Researcher: The target is RQC P-site tRNA stabilizing factor: MRVDKFLKVSRLIKRRTVAKDVSEQGRVLINGREAKPSSAVKVGDEITVQFGQKLVTVRVERLAESTRKEEASSLFTVVKEEPIARDNGLDFLS

The starting binder is a nanobody, numbered sequentially along its chain: EVQLVESGGGLVQAGGSLRLSCAASGSLSTNGILRWYRQAPGKQRELVASITGVGRTDYVDSVKGRFTISRDNAENTLYLQMNSLKPEDTAVYYCWDWRGFIDGDEYWGQGTQVTVSS

Modelled complex:
């Protein structure tokens, strides 16, 4: 499944910005590598998405062509959050 | 719709323990991020602890080793075990549920007061 479709269906990214966000350098990674909108994802892959000043890594749990809003989060599990920039310490929780 | 309700707060002596609970009227996220925040009088709300869908936990340095965040999916409840409490832990504690959407399907509880006497 294309990563841009997965991000839309899972609602990890706003529909209007998915192609832009995937195309921007470092905004979306698949298994640690920069992604294109057409990049393939499969169950078990890790997708890293930038949310503001944090990177959020999710694991793909299942693939679906469409989902209801209340089911969208079942497509992934959040693995970790990481800060994009640090000054002198751990700021994940700050 | 999810409504979050904290409980387990109260007055405790320094060195004491409390266990906070956060219950949901629907279901807590099993896949996203759950957190505890706190806000002391005259201060900004601060992150205390977080737990991800895979059970990874993180804590602010001031509570590491004293507080433990956990979740019981069968009971649909988020917990914060607070040990070795200090007067500086006095605050209103809030639970928070975020499901990973950019525009924030985030839910806040109304808070529970924790007061630690010296």
């Amino acid at each position: 499944m294309r990563v841009d479709k997965f991000l839309k269906v899972s609602r990890l990214i706003k529909r209007r910005t998915v192609a832009k966000d995937v195309s921007e350098q470092g905004r979306v990674l698949i298994n640690g590598r920069e992604a294109k909108p057409s990049s393939a994802v499969k169950v078990g892959d890790e997708i890293t998405v930038q949310f503001g000043q944090k990177l959020v890594t999710v694991r793909v749990e299942r693939l679906a062509e469409s989902t209801r809003k209340e089911e969208a989060s079942s497509l992934f599990t959040v693995v970790k959050e990481e800060p994009i920039a640090r000054d002198n310490g751990l700021d994940f929780l700050s | 719709e999810v409504q979050l309700v904290e409980s387990g707060g109260g007055l405790v002596q320094a060195g004491g323990s409390l266990r906070l609970s956060c219950a949901a009227s629907g279901s807590l996220s099993t896949n996203g991020i759950l957190r505890w925040y706190r806000q002391a009088p005259g201060k900004q709300r601060e992150l205390v602890a977080s737990i991800t869908g895979v059970g990874r936990t993180d804590y602010v340095d001031s509570v590491k080793g004293r507080f433990t965040i956990s979740r019981d999916n069968a009971e649909n409840t988020l917990y914060l075990q607070m040990n070795s409490l200090k007067p500086e832990d006095t605050a209103v504690y809030y639970c928070w549920d975020w499901r990973g959407f950019i525009d924030g399907d985030e839910y806040w509880g109304q808070g529970t007061q924790v007061t630690v006497s010296s």

Modeller: Every structure and binding effect discussed here is computed, not measured.

Researcher: The binder's Phe101, in CDR3, grazes target Leu12 and Phe51. Would F101L make a poorer binder?

Modeller: Yes, a poorer one by prediction, so the starting design remains the incumbent. No reliable pose emerges, and such light contacts hardly explain the loss.

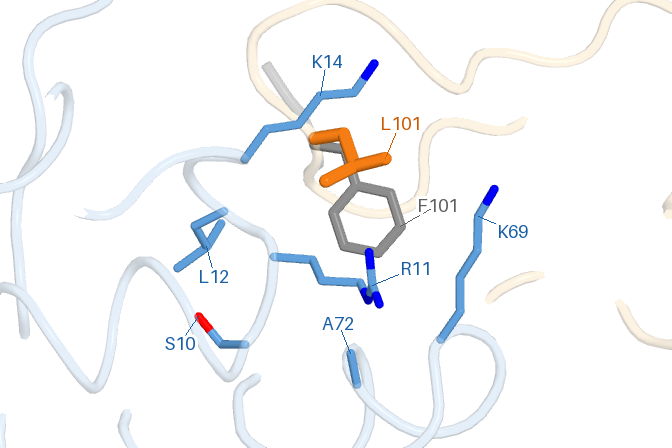
F101L near target Arg11, Leu12 and Lys14, with the old side chain gray, the new one orange and target residues blue. The close-ups each come from a single predicted structure, whose polar contacts are dashed; the description keeps to bonds found in a majority of the models.

Researcher: In CDR2, Gly53 forms a backbone-to-backbone hydrogen bond with target Val78. Does G53V give the target a stronger partner?

Modeller: No, a far weaker one is predicted, with no dependable placement. A branched side chain may obstruct the close approach of the backbones.

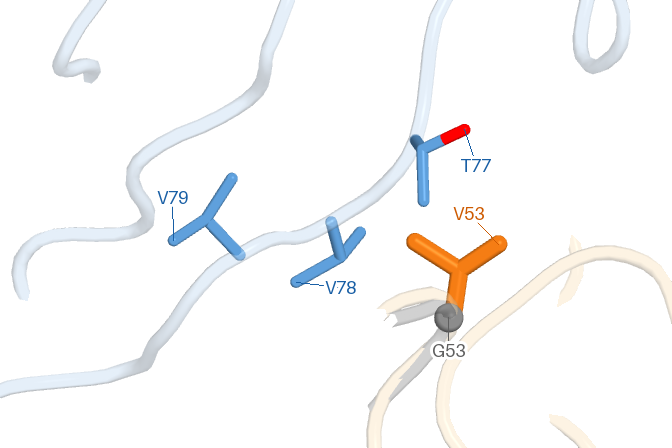
G53V laid onto the earlier pose, beside target Thr77, Val78 and Val79.

Researcher: CDR1's Asn31 rests against target Ser73 and hydrogen-bonds to Thr77 and the backbones of Phe76 and Val78. Predict the consequence of N31M.

Modeller: Probably much weaker engagement. The pose is uncertain, plausibly because methionine cannot replace the amide's hydrogen bonds.

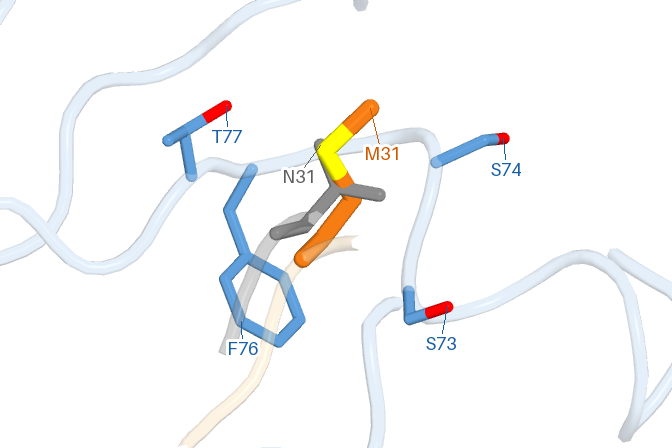
N31M with target Ser73, Phe76 and Thr77.

Researcher: CDR3's Trp98 lies against target Val56. Does W98F reduce the binder's hold?

Modeller: Yes, the predicted hold is reduced, and the complex is poorly defined. The smaller ring may cover this hydrophobic spot less well.

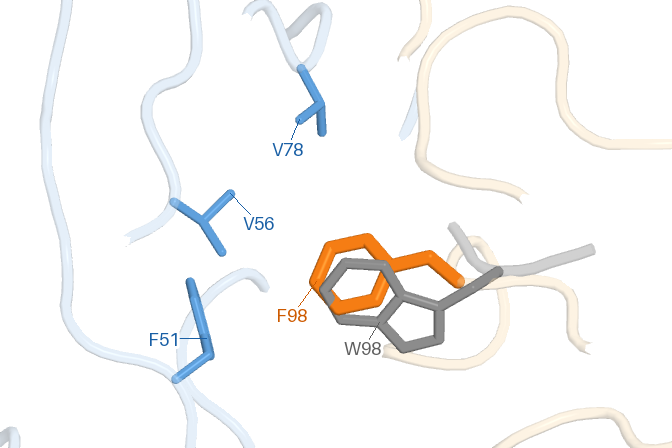
W98F with target Phe51, Val56 and Val78.

Researcher: CDR1's Arg35 forms a salt bridge with target Glu81, near the like-charged Lys54. Is binding preserved, improved or reduced following R35P?

Modeller: Greatly reduced in the prediction, with no settled pose. Proline removes the charge and probably distorts the binder's backbone too.

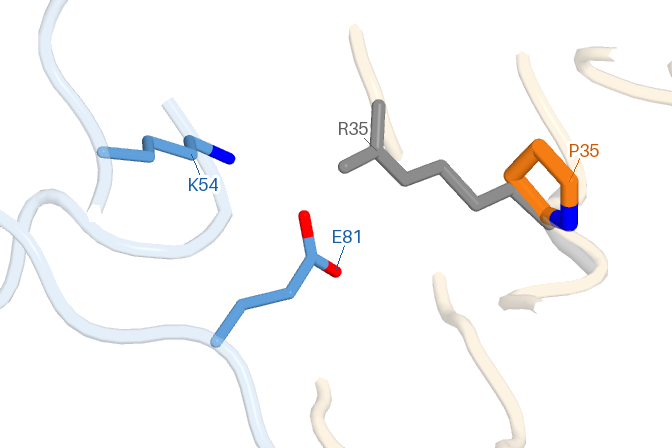
R35P laid onto the earlier pose, beside target Lys54 and Glu81.

Researcher: CDR1's Gly32 brushes target Val78, while binder Phe101 skims target Leu12 and Phe51. Say what G32Y with F101H does to the interaction.

Modeller: The pair is predicted to loosen it sharply, leaving no trustworthy pose. Crowding at 32 or added polarity at 101 could be responsible.

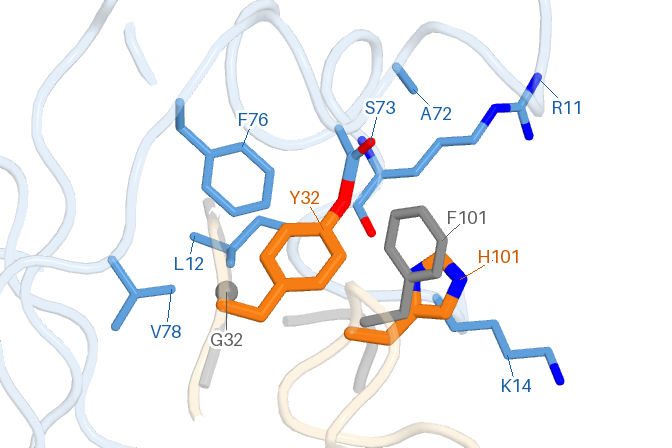
G32Y and F101H with target Leu12, Phe76 and Val78.

Researcher: In CDR2, Arg56 leans on target Lys80, while binder Tyr59 has no steady contact. Would R56K with Y59I make a poorer binder?

Modeller: No, it is predicted to be about as good, and the incumbent stays. Lys56 still meets target Lys80 and binder Ile59 finds no lasting partner, which may explain the tolerance.

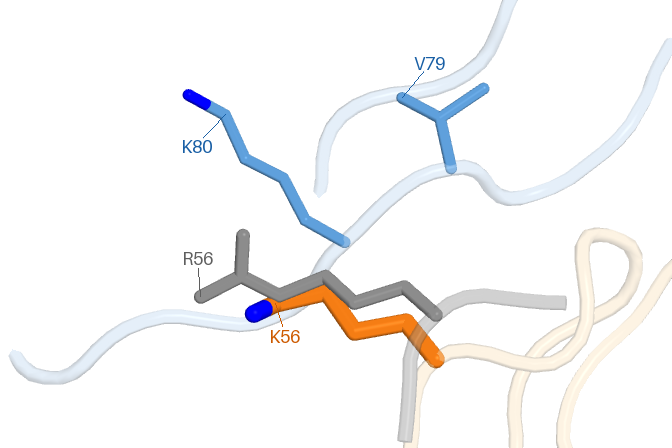
R56K with target Val79 and Lys80.

Researcher: Returning to binder Trp98, against target Val56, does W98Y give the target a stronger partner?

Modeller: No, a much weaker one is expected, without a clear pose. Both smaller aromatics lose, suggesting that tryptophan's breadth matters, and tyrosine's hydroxyl may also be costly to bury.

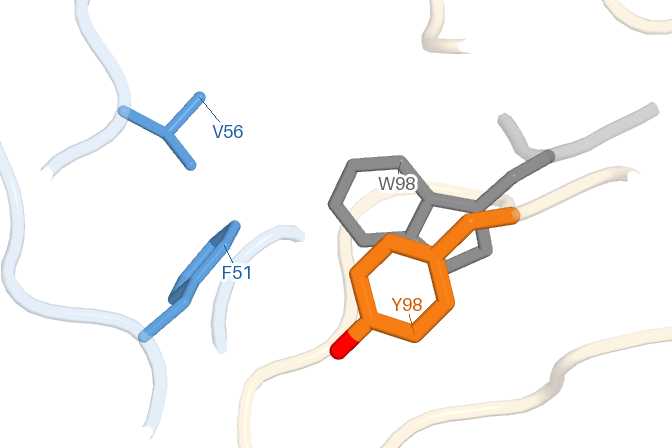
W98Y with target Phe51 and Val56.

Researcher: CDR2's Thr52 touches target Val78 and Val79 and hydrogen-bonds to their backbone. Predict the consequence of T52G.

Modeller: Probably far weaker engagement. The mutant cannot be placed reliably, perhaps because glycine gives up both the hydroxyl and the packing surface.

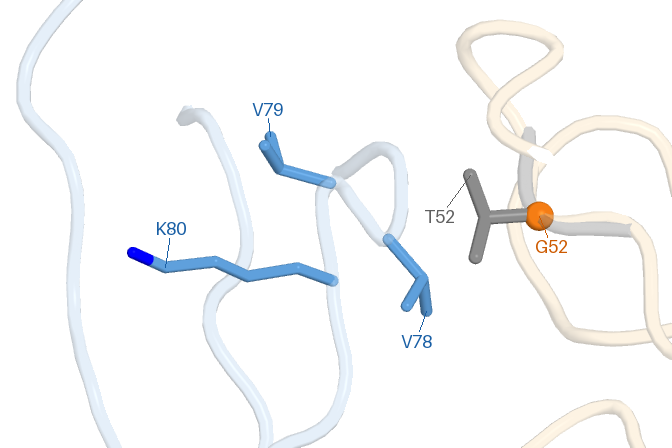
T52G laid onto the earlier pose, beside target Val78, Val79 and Lys80.

Researcher: CDR3's Ile102 nestles against target Ile13 and Phe51. Does I102L reduce the hold?

Modeller: Yes, the computed hold is reduced, and the pose is in doubt. Leucine is similarly greasy but branches differently, so hydrophobicity alone seems insufficient.

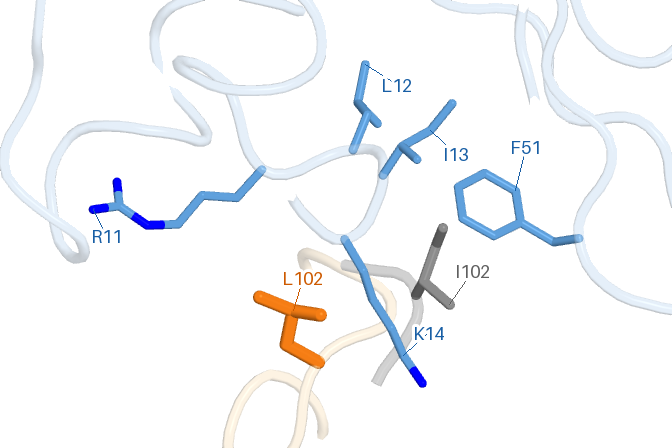
I102L laid onto the earlier pose, beside target Ile13, Lys14 and Phe51.

Researcher: Binder Gly32 just reaches target Val78, and binder Tyr59 lacks a steady partner. Is binding preserved, improved or reduced following G32A with Y59K?

Modeller: Reduced, by prediction. Ala32 grazes target Phe76 and Val78, while binder Lys59 makes no stable contact. Space at 32 may be tight, but neither edit is isolated.

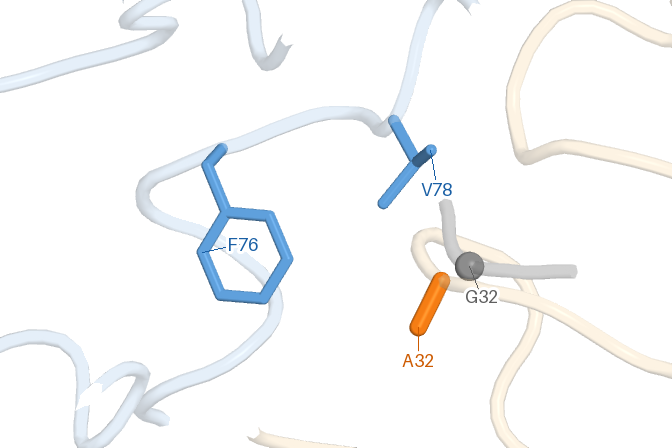
G32A with target Phe76 and Val78.

Researcher: Say what T52V does, given that binder Thr52 hydrogen-bonds to the target backbone at Val78 and Val79.

Modeller: It greatly loosens the modelled interaction, and no convincing pose remains. Valine has nearly threonine's shape, so it probably forfeits the hydroxyl's bonds with little compensation.

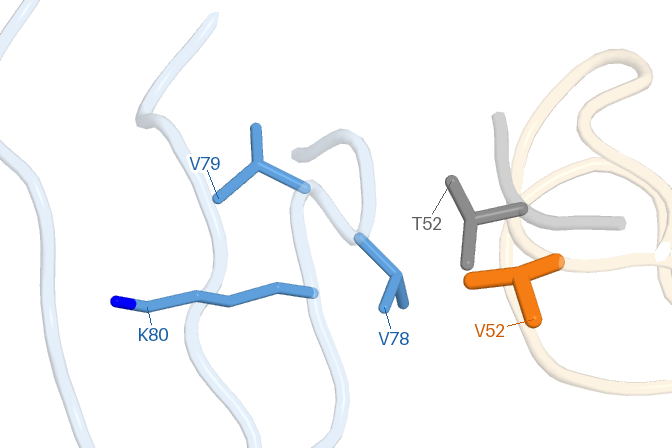
T52V with target Val78, Val79 and Lys80.

Researcher: CDR1's Ile33 contacts target Val78 and Glu81, and CDR3's Asp103 contacts target Lys14. Would I33A with D103T make a poorer binder?

Modeller: Yes, a far poorer one is predicted, with its placement unresolved. Lost packing at 33, lost charge near the target's lysine, or both could account for it.

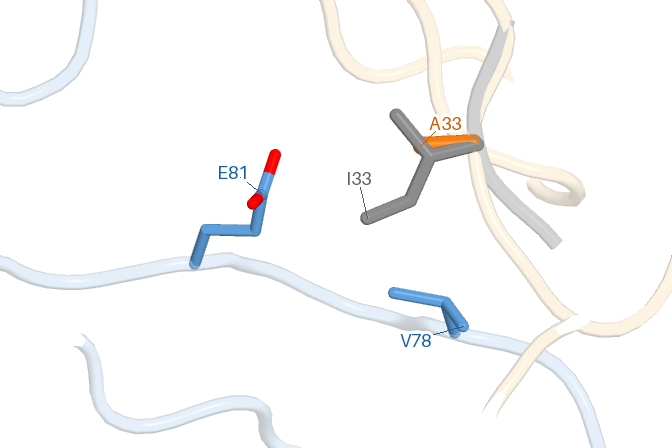
I33A laid onto the earlier pose, beside target Val78 and Glu81.

Researcher: CDR3's Gly100 lightly touches target Arg11 and Leu12. Does G100R give the target a stronger partner?

Modeller: No, a weaker one is predicted. The pose shifts, and Arg100 finds no steady contact, although binder Trp98 gains packing against target Leu12, Phe76 and Val78. The binder's loop may need glycine's small size or flexibility.

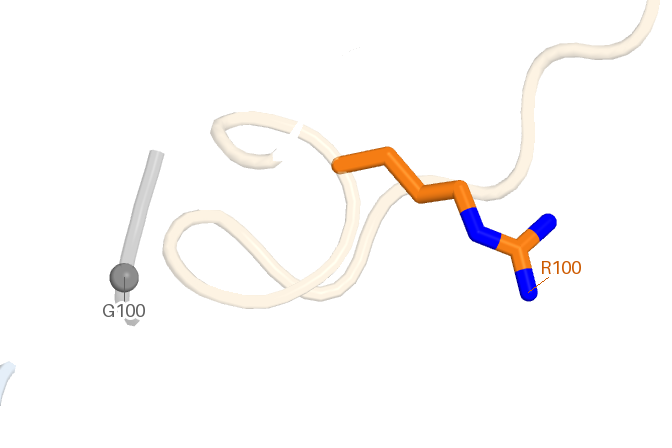
G100R with the old binder laid onto the new pose and no target residue close enough to draw.

Researcher: Binder Gly53 pairs with the backbone of target Val78, and binder Phe101 brushes target Leu12 and Phe51. Predict the consequence of G53N with F101L.

Modeller: Probably much weaker engagement, with no credible pose. F101L alone costs less, suggesting that a side chain at 53 again does harm.

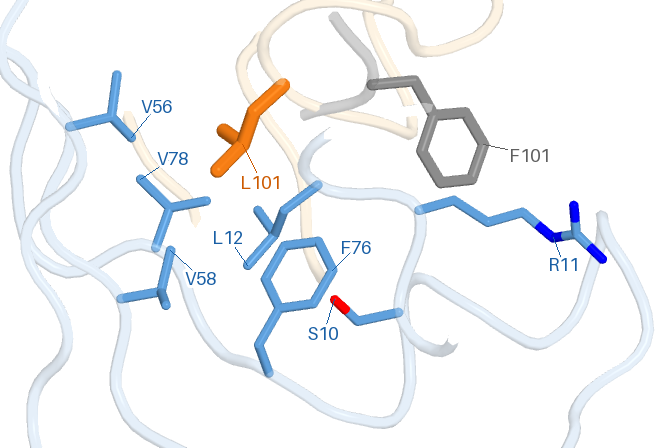
F101L in the double mutant, with target Leu12, Val56, Phe76 and Val78.

Researcher: Binder Arg56 meets target Lys80, and binder Ile102 meets target Ile13 and Phe51. Does R56Y with I102N reduce the hold?

Modeller: No, the predicted hold becomes firmer, and this mutant is the new incumbent. In a shifted pose, Asn102 hydrogen-bonds to the target backbone at Arg11, Leu12 and Lys14 and lies against Ile13 and Lys14. Binder Tyr56 only grazes target Val79, while binder Val54 gains contact with target Thr77. An amide plausibly suits the target loop's exposed backbone, though neither edit can take sole credit.

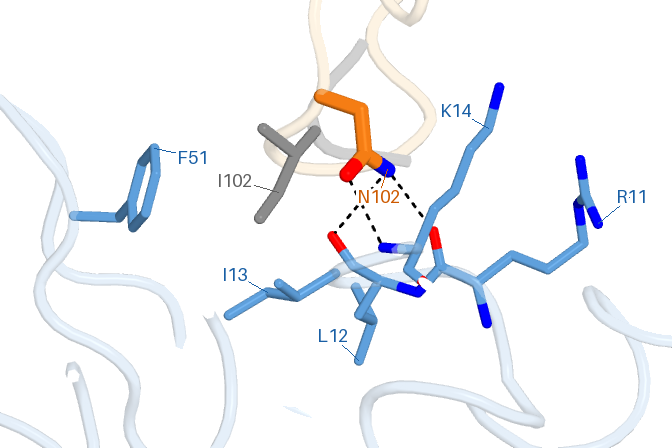
I102N with target Arg11, Leu12, Ile13 and Lys14.

Researcher: In this incumbent, Thr52 hydrogen-bonds to the backbone of target Val78 and Val79, touching both and Lys80. Is binding preserved, improved or reduced following T52Y?

Modeller: Improved, by prediction, so T52Y joins R56Y and I102N in the incumbent. Tyr52 loses those hydrogen bonds but stretches along target Val79, Lys80 and Glu81. Its broad ring probably repays the loss as glycine and valine cannot, although those edits sit in the starting design.

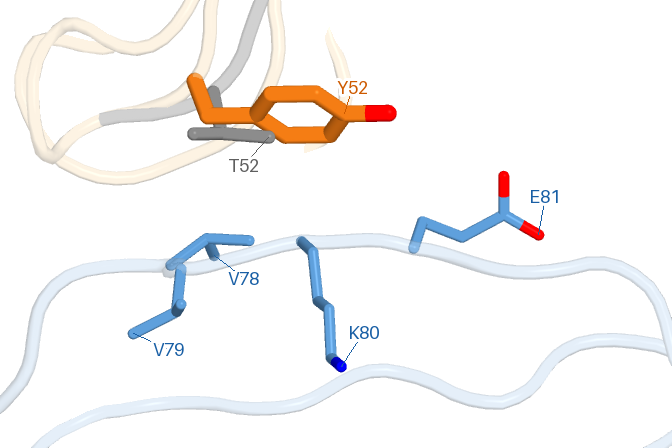
T52Y with target Val79, Lys80 and Glu81.

Researcher: CDR2's Val54 sits against target Thr77 and Val79 and pairs backbones with Val78. Binder Gly100 skims target Leu12. Say what V54H with G100F does.

Modeller: It loosens the predicted interaction severely, leaving no reliable pose. Histidine may disturb the backbone pairing, or phenylalanine may strain CDR3.

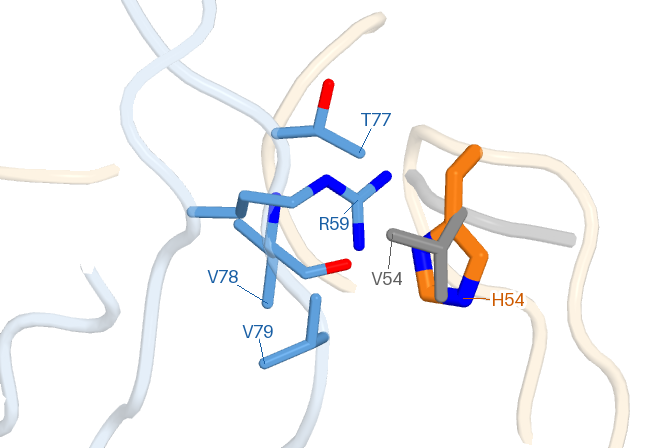
V54H with target Arg59, Thr77, Val78 and Val79.

Researcher: The incumbent's Tyr52 covers target Val79, Lys80 and Glu81. Would Y52R make a poorer binder?

Modeller: Yes, a far poorer one is predicted. In a different pose, Arg52 contacts target Glu61, Ser73, Ser74, Phe76 and Thr77, hydrogen-bonding to the backbone of both serines and Phe76. These contacts apparently cannot make up for the arrangement that tyrosine supports.

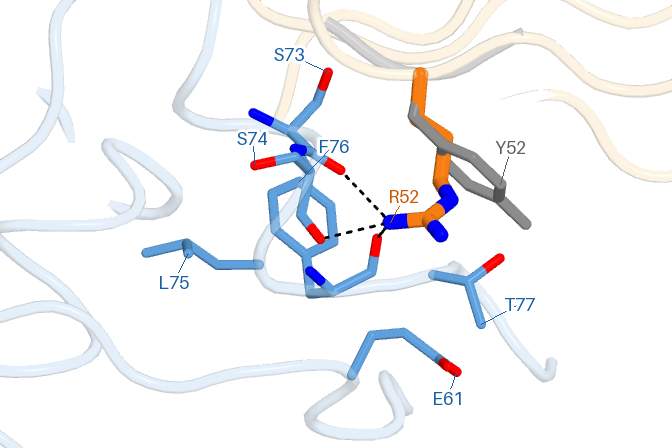
Y52R with the old binder laid onto the new pose, near target Glu61, Ser73, Ser74 and Phe76.

Researcher: Which design is best overall?

Modeller: The one carrying T52Y, R56Y and I102N: EVQLVESGGGLVQAGGSLRLSCAASGSLSTNGILRWYRQAPGKQRELVASIYGVGYTDYVDSVKGRFTISRDNAENTLYLQMNSLKPEDTAVYYCWDWRGFNDGDEYWGQGTQVTVSS

It is predicted to bind far better than the start, with moderate confidence in its interface.

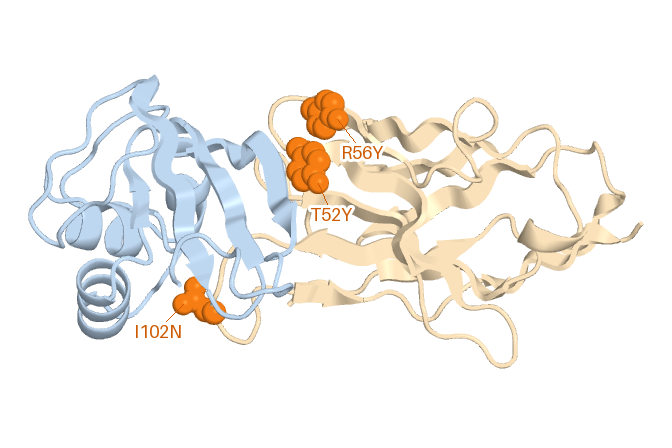
The final complex, target pale blue and binder pale orange, with side chains that differ from the start as orange spheres.

Researcher: What does this target want from a binder?

Modeller: The predictions favor backbone pairing with the target strand at Val78, through binder Asn31, Gly53 and Val54. Around it, they favor an amide at 31, hydrophobic packing at 33, a broad aromatic at 52, and Arg35 bridging to target Glu81.

In CDR3, they favor tryptophan at 98 against target Val56. Binder Phe101 ends up bonded to the backbone of target Leu12 and packed among Leu12, Ile13, Val49, Phe51 and Val56. Binder Asn102 offers an amide to the target loop's backbone, although its benefit is seen only alongside R56Y.

Binder position 56 appears more tolerant. The predictions argue against smaller rings at 98, proline at 35, and glycine, valine or arginine at 52. They also discourage replacing the glycines at 53, 100 and, less certainly, 32.